Varying an antibody Fv against a Rieske domain-containing protein

The target is a vertebrate Rieske domain-containing protein, and the sequence used here may represent just one domain. Its binding site combines loops bearing histidine and tryptophan with neighbouring strands and helices, presenting a mixture of aromatic and charged side chains.

Target sequence: MDPTISVQNPEKKEDSSVCVGREDDIKKSKRMTAVVHDREVVIFYHKGEYHAMDIRCYHSGGPLHLGEIEDFDGRSCIVCPWHKYKITLATGEGLYQSINPKDPSAKPKWCSKGIKQRIHTVTVDNGNLYVTLSKEPFKCDSDYYATGDFKVIQSPS

Starting Fv: VH: QVQLQQSGPRLVRPSQTLSLTCAISGDSVSNTDVAWSWIRQSPSRGLEWLGRTYYYYKWRDDYAVSVKSRITVNPDTSRNQFTLQLNSVTPEDTALYYCARSNEREDAEIDAFDYWGQGTLVTVSS VL: QSALTQPASVSGSPGQSITISCTGTSSDVFNDNELSWYQQHPDKAPKVLLYEVSKRPSGVSSRFSGSKSGNTASLTISGLQAEDQADYHCSSYAGRGRYVFGGGTKLTVL

Modelled complex:
């Protein structure tokens, strides 16, 4: 079976980027929410970079767009307002604190439990923000809460 | 001071529905910072978490896989209580049943099952 | 079978230290700090001893300490006292809004 240059695979609906808003708006608000191919996402603008992820926290589905961004061990994280779980903006890793039982006075160490929150791609074109949903085939715990039964965005329409 | 007071029958026949009630004082069943669980204990299986209900935007529930097809946990805001319904019981459902509160926020003083009811021993037999 | 495995029993003499283990059968269970220990005396409801691996509620003696390494958590009781004779249960968040308990450990003070 020979691939040809003239043969184009149809683009899956979830593979296309979706315009979610204007760059100038998110630079003021620092965050926005959107529905991209029926999936709720939050986009953060932090330290000059854009980060998009599933809006529902991987742990119990808390609304990450209502959380605060804090640094842990030099890594910027969104902190879920429900259970205060820390999710790295850059990679979607869940951070947890490890305490040395042999020296409980030692500074606690922040550790990663791996990627738990699905990260999506943000691009900017002509002052508009676009989100492309992740194509990565790995399992993410946040996928469980991405269904319609867990929606937290209150759409006026 | 939060207190959980349980009530319900001690004997249930096989195939019937087990129903228990947990009355809450010192807190509200609709407190958005907590969840309300049922946990049972038997000699052969130890403690077993069954399910919970909690309020965020709407009432939500989560159930253990082992009982998901048979269980319902319902809040009752007017009486400030929550209930367990377990359908189609068998003798293997014989256990000491507890209700419990869990704090769901990391910044709470205790984010575990911090208050428990007194327990209700339910026997399932013909 | 429980997702968390504890020894069925442990024993110690007054004044000694003992450790009770709690081992997950899946690494996903223990990648979370939401792990707790409960003490249960006969005919009583469980009472939280430790939460978030090692934190003690107000009123719990500093003789109780906790740690976690990999998929094994440990409860250590130092300066063992007769009143420590009880059942001890570990619990962990299991994802998707669900919780699991270990099978329990009976501590006998000799």
């Amino acid at each position: 079976m020979d691939p040809t240059i003239s043969v184009q695979n149809p683009e899956k609906k979830e593979d296309s980027s979706v315009c979610v808003g204007r760059e100038d708006d998110i630079k003021k608000s620092k965050r926005m929410t959107a529905v991209v191919h029926d999936r709720e996402v939050v986009i953060f603008y932090h330290k000059g970079e854009y980060h998009a992820m599933d809006i529902r926290c991987y742990h119990s589905g808390g609304p990450l767009h209502l959380g605060e961004i804090e640094d842990f061990d030099g890594r910027s994280c969104i902190v879920c307002p429900w259970h205060k779980y820390k999710i790295t903006l850059a990679t979607g890793e869940g951070l947890y604190q490890s305490i040395n039982p042999k020296d409980p006075s030692a500074k606690p160490k922040w550790c990663s439990k791996g990627i738990k929150q699905r990260i999506h791609t943000v691009t900017v074109d002509n002052g508009n923000l676009y989100v492309t949903l992740s194509k990565e085939p790995f399992k993410c715990d946040s996928d469980y809460y991405a269904t319609g039964d867990f929606k937290v965005i209150q759409s006026p329409s | 001071q939060v207190q959980l007071q349980q009530s319900g029958p001690r004997l249930v026949r096989p195939s019937q529905t087990l129903s228990l009630t947990c009355a809450i004082s010192g807190d509200s069943v609709s407190n958005t910072d907590v969840a309300w669980s049922w946990i049972r204990q038997s000699p052969s299986r130890g403690l077993e978490w069954l399910g919970r209900t909690y309020y965020y935007y709407k009432w939500r529930d989560d159930y253990a896989v082992s009982v998901k097809s048979r269980i319902t946990v319902n809040p009752d805001t007017s009486r400030n209580q929550f209930t367990l319904q377990l359908n189609s019981v068998t003798p293997e459902d014989t256990a000491l049943y507890y209700c419990a509160r869990s704090n769901e926020r990391e910044d709470a003083e205790i984010d575990a099952f911090d208050y428990w009811g007194q327990g209700t021993l339910v026997t399932v037999s013909s | 079978q429980s997702a968390l495995t504890q020894p069925a029993s442990v024993s110690g003499s007054p004044g000694q230290s003992i450790t009770i283990s709690c081992t997950g059968t899946s690494s996903d269970v223990f990648n979370d700090n939401e792990l707790s220990w409960y003490q249960q005396h006969p005919d009583k409801a469980p009472k939280v001893l430790l939460y978030e691996v090692s934190k003690r509620p107000s009123g719990v003696s500093s003789r109780f300490s906790g740690s976690k390494s990999g998929n094994t958590a440990s409860l250590t009781i130092s300066g063992l006292q007769a009143e420590d004779q009880a059942d001890y249960h570990c619990s962990s968040y299991a994802g998707r809004g669900r919780y699991v308990f270990g099978g329990g450990t009976k501590l006998t003070v000799l």

Residues are numbered sequentially along each chain, without an antibody numbering scheme. All structures and binding effects here are computed estimates that experiments would have to confirm. Each variant is made from and compared with the parent, meaning the best design so far.

The first variant changes heavy-chain Arg105 to Ile and light-chain Gly97 to Tyr. The arginine lies against the like-charged target Lys84, while the glycine grazes target His59 and Tyr145. Swap in these residues and the Fv ends up a far weaker predicted binder. No reliable pose emerges, so contacts cannot tell us which edit is responsible.

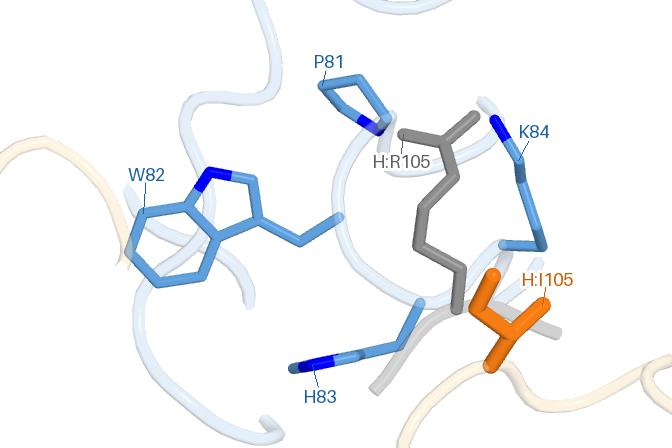
Heavy-chain Arg105 to Ile near target Trp82 and Lys84, with the old side chain gray, the new one orange and target residues blue. Dashes in these pictures mark polar contacts in a single prediction; a bond that most other predictions lack is treated as absent in the text.

Next come heavy-chain Tyr57 to Ile and light-chain Asp32 to Ala. The tyrosine brushes target Leu66 and Val152, and the aspartate forms a salt bridge with target Lys113. The computed call is far worse, and the pose is uncertain. One possible cost is that alanine gives up a charge pair and offers little surface in exchange.

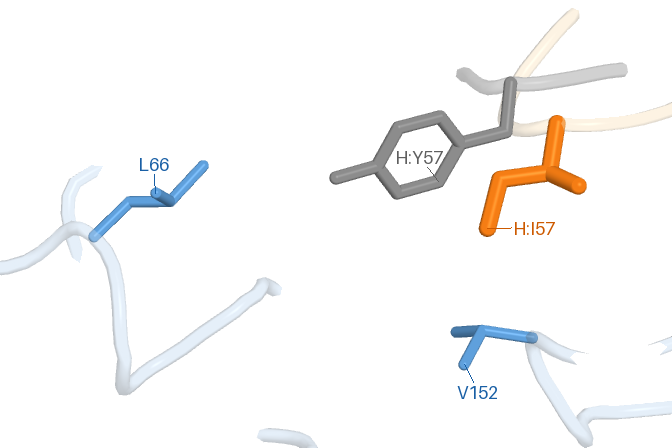
Heavy-chain Tyr57 to Ile beside target Leu66 and Val152.

Another variant combines heavy-chain Tyr57 to Leu, heavy-chain Glu106 to Tyr and light-chain Tyr93 to Thr. Tyr57 makes only glancing contact, but Glu106 pairs backbones with target His83, rests on Lys84 and forms a salt bridge with Lys86. Light-chain Tyr93 lies against target His59 and hydrogen-bonds to its backbone. With these edits, the Fv is expected to bind far less tightly. There is no dependable pose, though disturbing both CDR3 loops together may remove too much support.

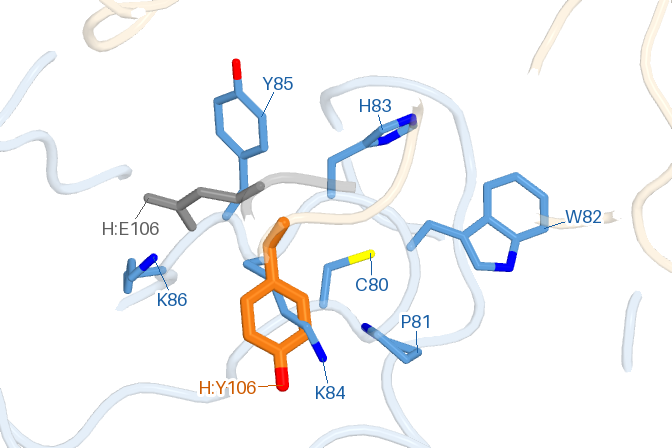
Heavy-chain Glu106 to Tyr, laid onto the parent's pose near target His83, Lys84 and Lys86.

Now take heavy-chain Glu104 to Phe, with light-chain Asn33 to Ser and Arg96 to Pro. The glutamate rests on target His83, the asparagine touches target Tyr96 and bonds to the Gln97 backbone, and the arginine lies against target Tyr144. Following these edits, predicted binding is greatly reduced. Proline could distort the light-chain CDR3 by restricting its backbone, but no trustworthy pose is available to check this.

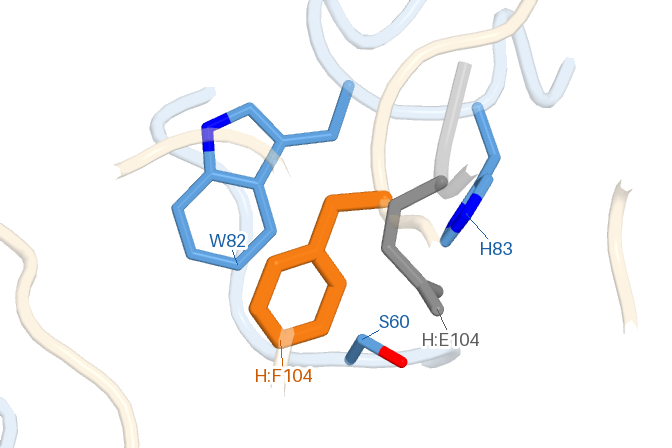
Heavy-chain Glu104 to Phe near target Ser60, Trp82 and His83.

A related variant changes heavy-chain Glu104 to Tyr and Glu106 to Tyr, plus light-chain Arg96 to Gly. Between them, the glutamates contact target His83, Lys84 and Lys86, while the arginine meets target Tyr144. These swaps leave a much weaker predicted binder with no settled pose. Two bulky rings may suit this lysine-bearing stretch less well than acids do, although the glycine could also contribute.

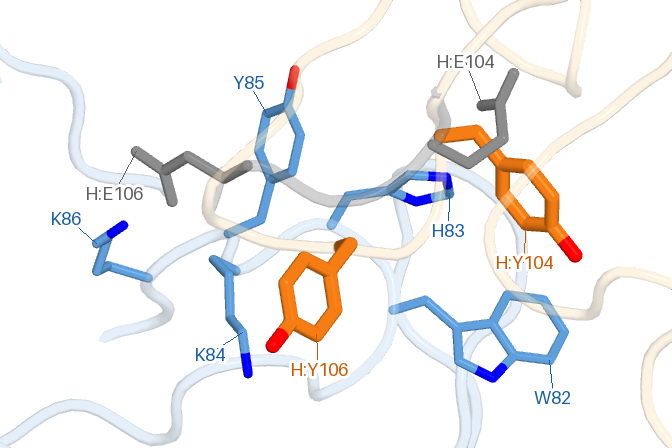
Heavy-chain Glu104 to Tyr and Glu106 to Tyr, laid onto the parent's pose beside target Trp82 through Lys86.

Consider heavy-chain Arg60 to Gly and Glu106 to Asp, with light-chain Tyr93 to Asn. The arginine skims target Asp149 and Phe150, the glutamate pairs with target Lys86, and the tyrosine sits on target His59. The predicted verdict is far worse, with the placement unresolved. Aspartate preserves the negative charge, so its shorter reach or either of the other edits may be the cause.

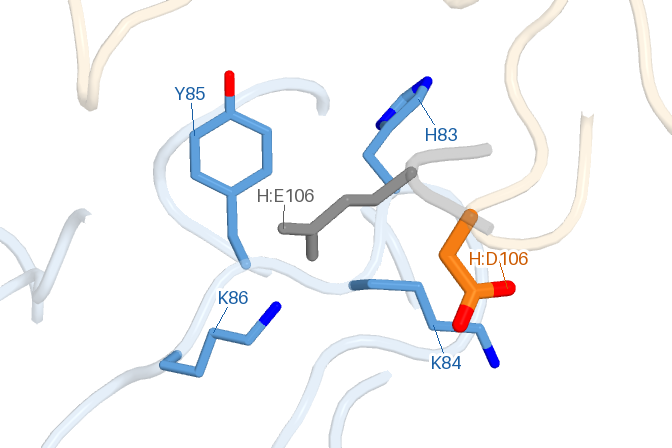
Heavy-chain Glu106 to Asp, laid onto the parent's pose near target Lys84 and Lys86.

The next variant pairs heavy-chain Arg60 to Leu, at the fringe of target Asp149 and Phe150, with light-chain Tyr93 to His, at the contact with target His59. With this pair, the Fv is expected to bind less tightly, and the starting design remains the parent. The pose is again uncertain. Histidine keeps a ring but may not reproduce tyrosine's reach and hydrogen bonding.

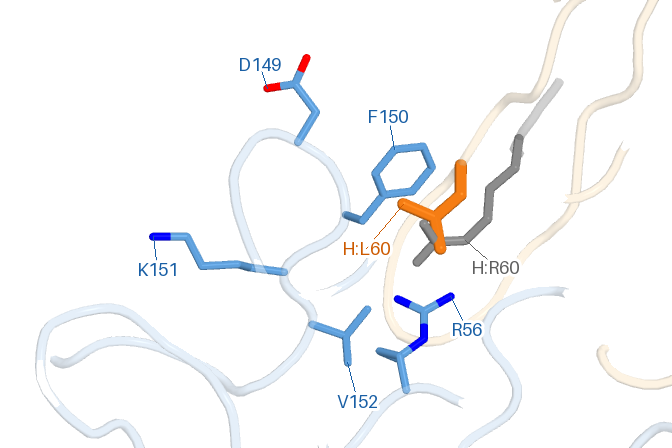
Heavy-chain Arg60 to Leu near target Arg56, Asp149 and Phe150.

Now change heavy-chain Glu104 to Asp and light-chain Asp32 to Tyr. The old residues respectively lean on target His83 and form a salt bridge with target Lys113. Following these edits, predicted binding is enhanced, and this variant becomes the parent.

The pose shifts. Heavy-chain Asp104 makes a backbone hydrogen bond to target His83, and light-chain Tyr32 settles against target His59 and Tyr85. Light-chain Asn31 and Asn33 gain backbone hydrogen bonds to target Lys113 and Tyr85, respectively. Meanwhile, Asn33 leaves target Tyr96, and heavy-chain Glu106 loses its backbone pairing with target His83. Aromatic packing plausibly repays the lost salt bridge, though neither edit is tested alone.

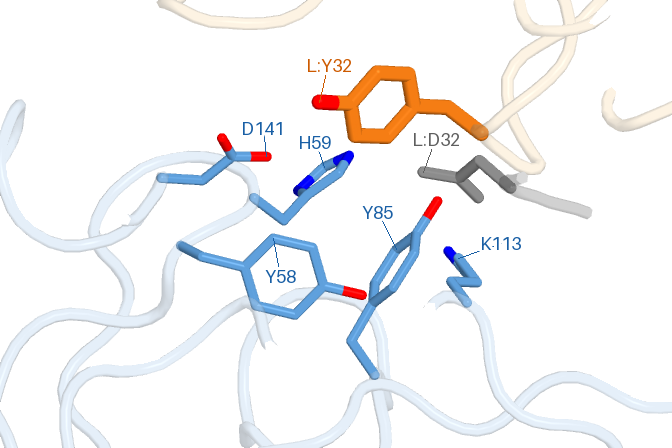
Light-chain Asp32 to Tyr among target His59, Tyr85 and Lys113.

On this parent, the edits are heavy-chain Lys58 to Glu and light-chain Arg96 to Ile. The lysine forms a salt bridge with target Asp149, and the arginine rests on target Tyr144. Swap both and the Fv ends up a far weaker predicted binder, without a reliable pose. The charge reversal probably turns attraction to Asp149 into repulsion, and branched isoleucine may fit Tyr144 poorly.

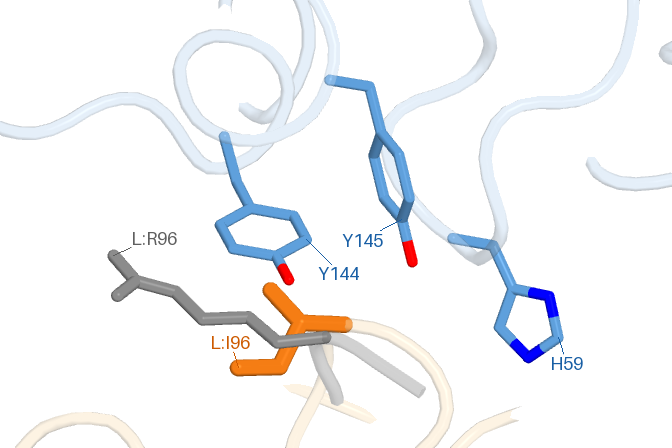
Light-chain Arg96 to Ile near target His59, Tyr144 and Tyr145.

Next are heavy-chain Glu106 to Thr and light-chain Asn31 to Asp. The glutamate now pairs backbones with target Trp82 and lies against Lys84 in a salt bridge, while the asparagine has a backbone hydrogen bond to target Lys113. The computed call is better, and both edits carry forward.

Light-chain Asp31 keeps that bond and adds a salt bridge to target Lys116. Heavy-chain Thr106 only grazes target Pro81 and Trp82, but heavy-chain Asp107 takes over the pairing with target Lys84. The likely benefit is engaging another lysine while Lys84 still has a partner.

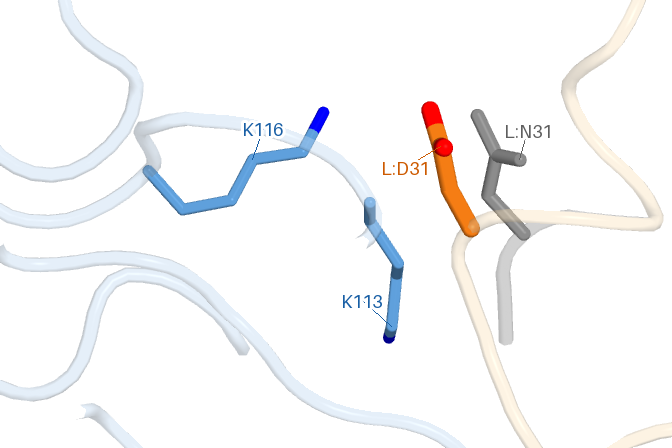
Light-chain Asn31 to Asp beside target Lys113 and Lys116.

The following variant changes heavy-chain Tyr57 to Leu, Arg60 to His and Arg105 to Ile. In the parent, Tyr57 touches target Val152, Arg60 meets target Phe150 and bonds to the Asp149 backbone, and Arg105 rests on target Trp82 with a backbone hydrogen bond. With these edits, the Fv is expected to bind more tightly, making it the new parent.

The replacements keep the same packing partners without those hydrogen bonds. Heavy-chain Lys58 gains a bond to the backbone of target Lys151, and heavy-chain Thr106 closes onto target Trp82. Smaller, largely uncharged side chains may suit these hydrophobic surfaces. Notice that Leu57 and Ile105 both appeared in poorer variants, so a combination's result does not settle the value of each edit.

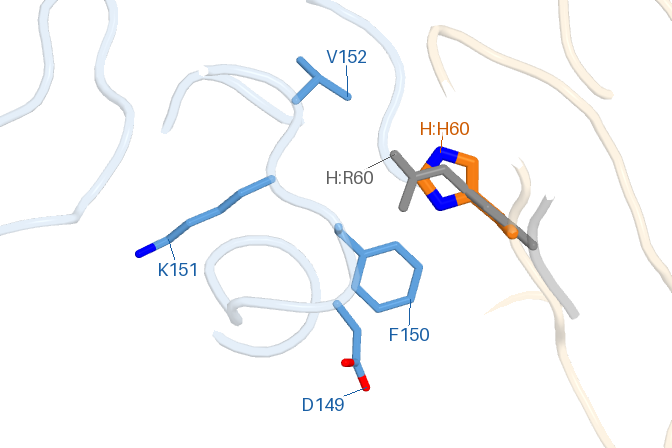
Heavy-chain Arg60 to His beside target Asp149 and Phe150.

Now return heavy-chain Ile105 to Arg and change light-chain Tyr93 to Phe. The isoleucine touches target Trp82, while the tyrosine lies on target His59 and hydrogen-bonds to its backbone and to target Ser60. Following these edits, predicted binding is reduced. Both replacements keep their packing, but Phe93 lacks the hydroxyl and loses the hydrogen bonds. Heavy-chain Thr106 also slips off target Trp82, although heavy-chain Asp107 gains packing against target Lys84. Either loss could matter.

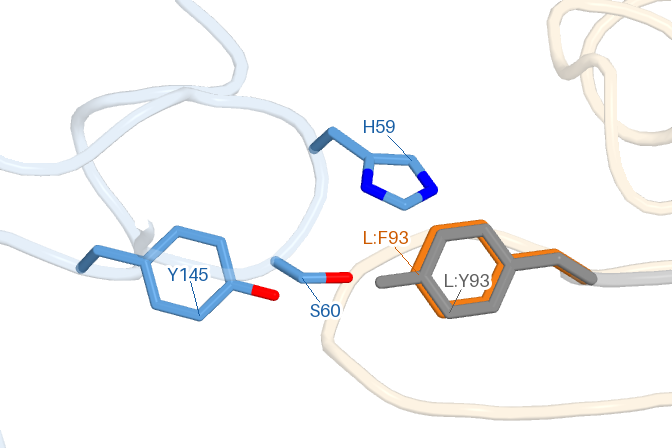
Light-chain Tyr93 to Phe near target His59, Ser60 and Tyr145.

Heavy-chain Ile105 to Arg is then paired with light-chain Arg96 to Gly, replacing residues that touch target Trp82 and Tyr144, respectively. These swaps give a far weaker predicted binder. Arg105 still meets Trp82, but heavy-chain Thr106 again loses its packing there. Gly96 makes only a backbone hydrogen bond to Tyr144. New contacts from light-chain Tyr32 to target Tyr58 and Asp141, and light-chain Tyr93 to target Tyr145, apparently cannot compensate. Glycine may cost both buried surface and loop rigidity.

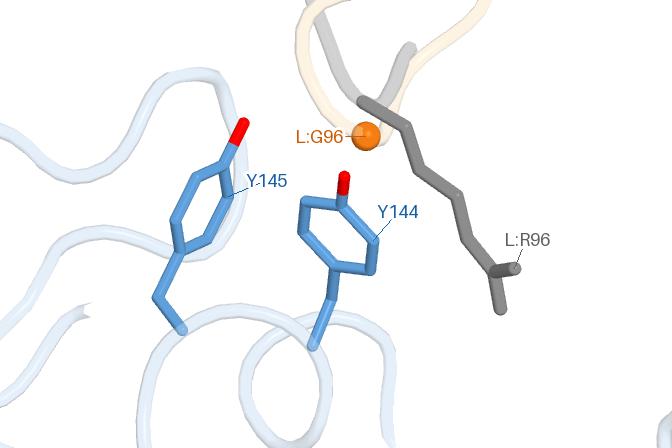
Light-chain Arg96 to Gly beside target Tyr144 and Tyr145.

Another pair is heavy-chain Tyr56 to Leu and Lys58 to Glu. The tyrosine spans target Arg56, Pro63 and Trp82, while the lysine touches target Val152 and bonds to the Asp149 and Lys151 backbones. The predicted verdict is far worse. Leu56 reaches only Trp82, and Glu58 merely brushes Asp149. These losses probably outweigh a new backbone pairing between heavy-chain Asp107 and target Trp82, and new contacts from light-chain Tyr32 to target Tyr58 and Asp141.

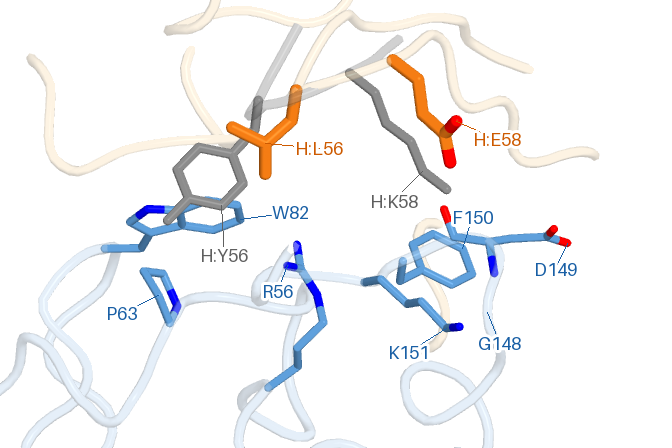
Heavy-chain Tyr56 to Leu and Lys58 to Glu among target Arg56, Pro63, Trp82, Asp149 and Lys151.

Take heavy-chain Asp111 to Ser, with light-chain Asp31 to Ser and Tyr93 to Phe. Asp111 skims target His83, Asp31 engages target Lys113 and Lys116, and Tyr93 bonds to target His59 and Ser60. With these edits, the Fv is expected to bind less tightly, so the parent stays. Ser111 has no stable contact, Ser31 keeps the Lys113 bond but loses the Lys116 salt bridge, and Phe93 retains only its packing. Light-chain Gly97 also loses a backbone hydrogen bond to target Tyr145. The missing polar contacts are the likely cost.

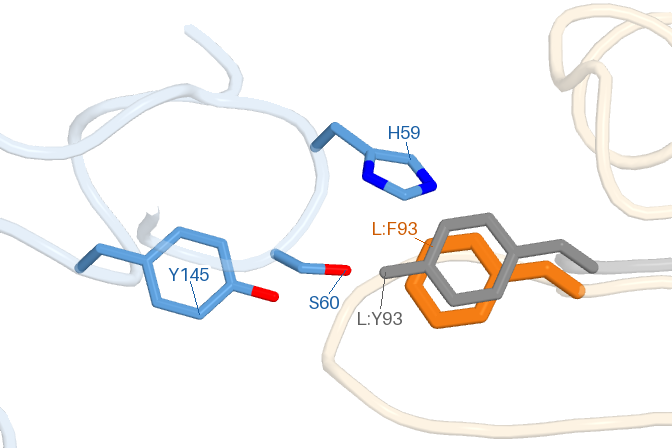
Light-chain Tyr93 to Phe with target His59, Ser60 and Tyr145.

The best design overall carries heavy-chain Tyr57 to Leu, Arg60 to His, Glu104 to Asp, Arg105 to Ile and Glu106 to Thr, plus light-chain Asn31 to Asp and Asp32 to Tyr. It is predicted to bind far better than the start, with a confidently modelled interface.

Final Fv: VH: QVQLQQSGPRLVRPSQTLSLTCAISGDSVSNTDVAWSWIRQSPSRGLEWLGRTYYYLKWHDDYAVSVKSRITVNPDTSRNQFTLQLNSVTPEDTALYYCARSNDITDAEIDAFDYWGQGTLVTVSS VL: QSALTQPASVSGSPGQSITISCTGTSSDVFDYNELSWYQQHPDKAPKVLLYEVSKRPSGVSSRFSGSKSGNTASLTISGLQAEDQADYHCSSYAGRGRYVFGGGTKLTVL

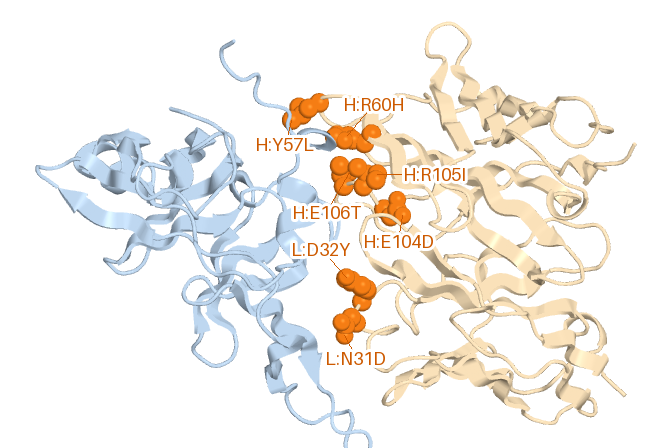
The whole final complex, with the target pale blue, the Fv pale orange and side chains that differ from the start as orange spheres.

On the light chain, the predictions favor tyrosines at positions 32 and 93 around target His59, with the Tyr93 hydroxyl retained. Light-chain Asn33 and Glu34 support this patch by bonding to target Tyr85. An acid at position 31 suits target Lys116, and arginine's long side chain at 96 covers target Tyr144.

On the heavy chain, they favor Tyr56, Ile105 and Thr106 around target Trp82, Asp104 beside target His83, and Asp107 opposite target Lys84. Leu57 and His60 supply compact packing against target Val152 and Phe150, while Lys58 donates hydrogen bonds to the nearby target backbone.

The predictions argue against an acid at heavy-chain position 58, shrinking heavy-chain Tyr56, and replacing light-chain Tyr93 or Arg96. Because every variant combines edits, each of these preferences remains an inference.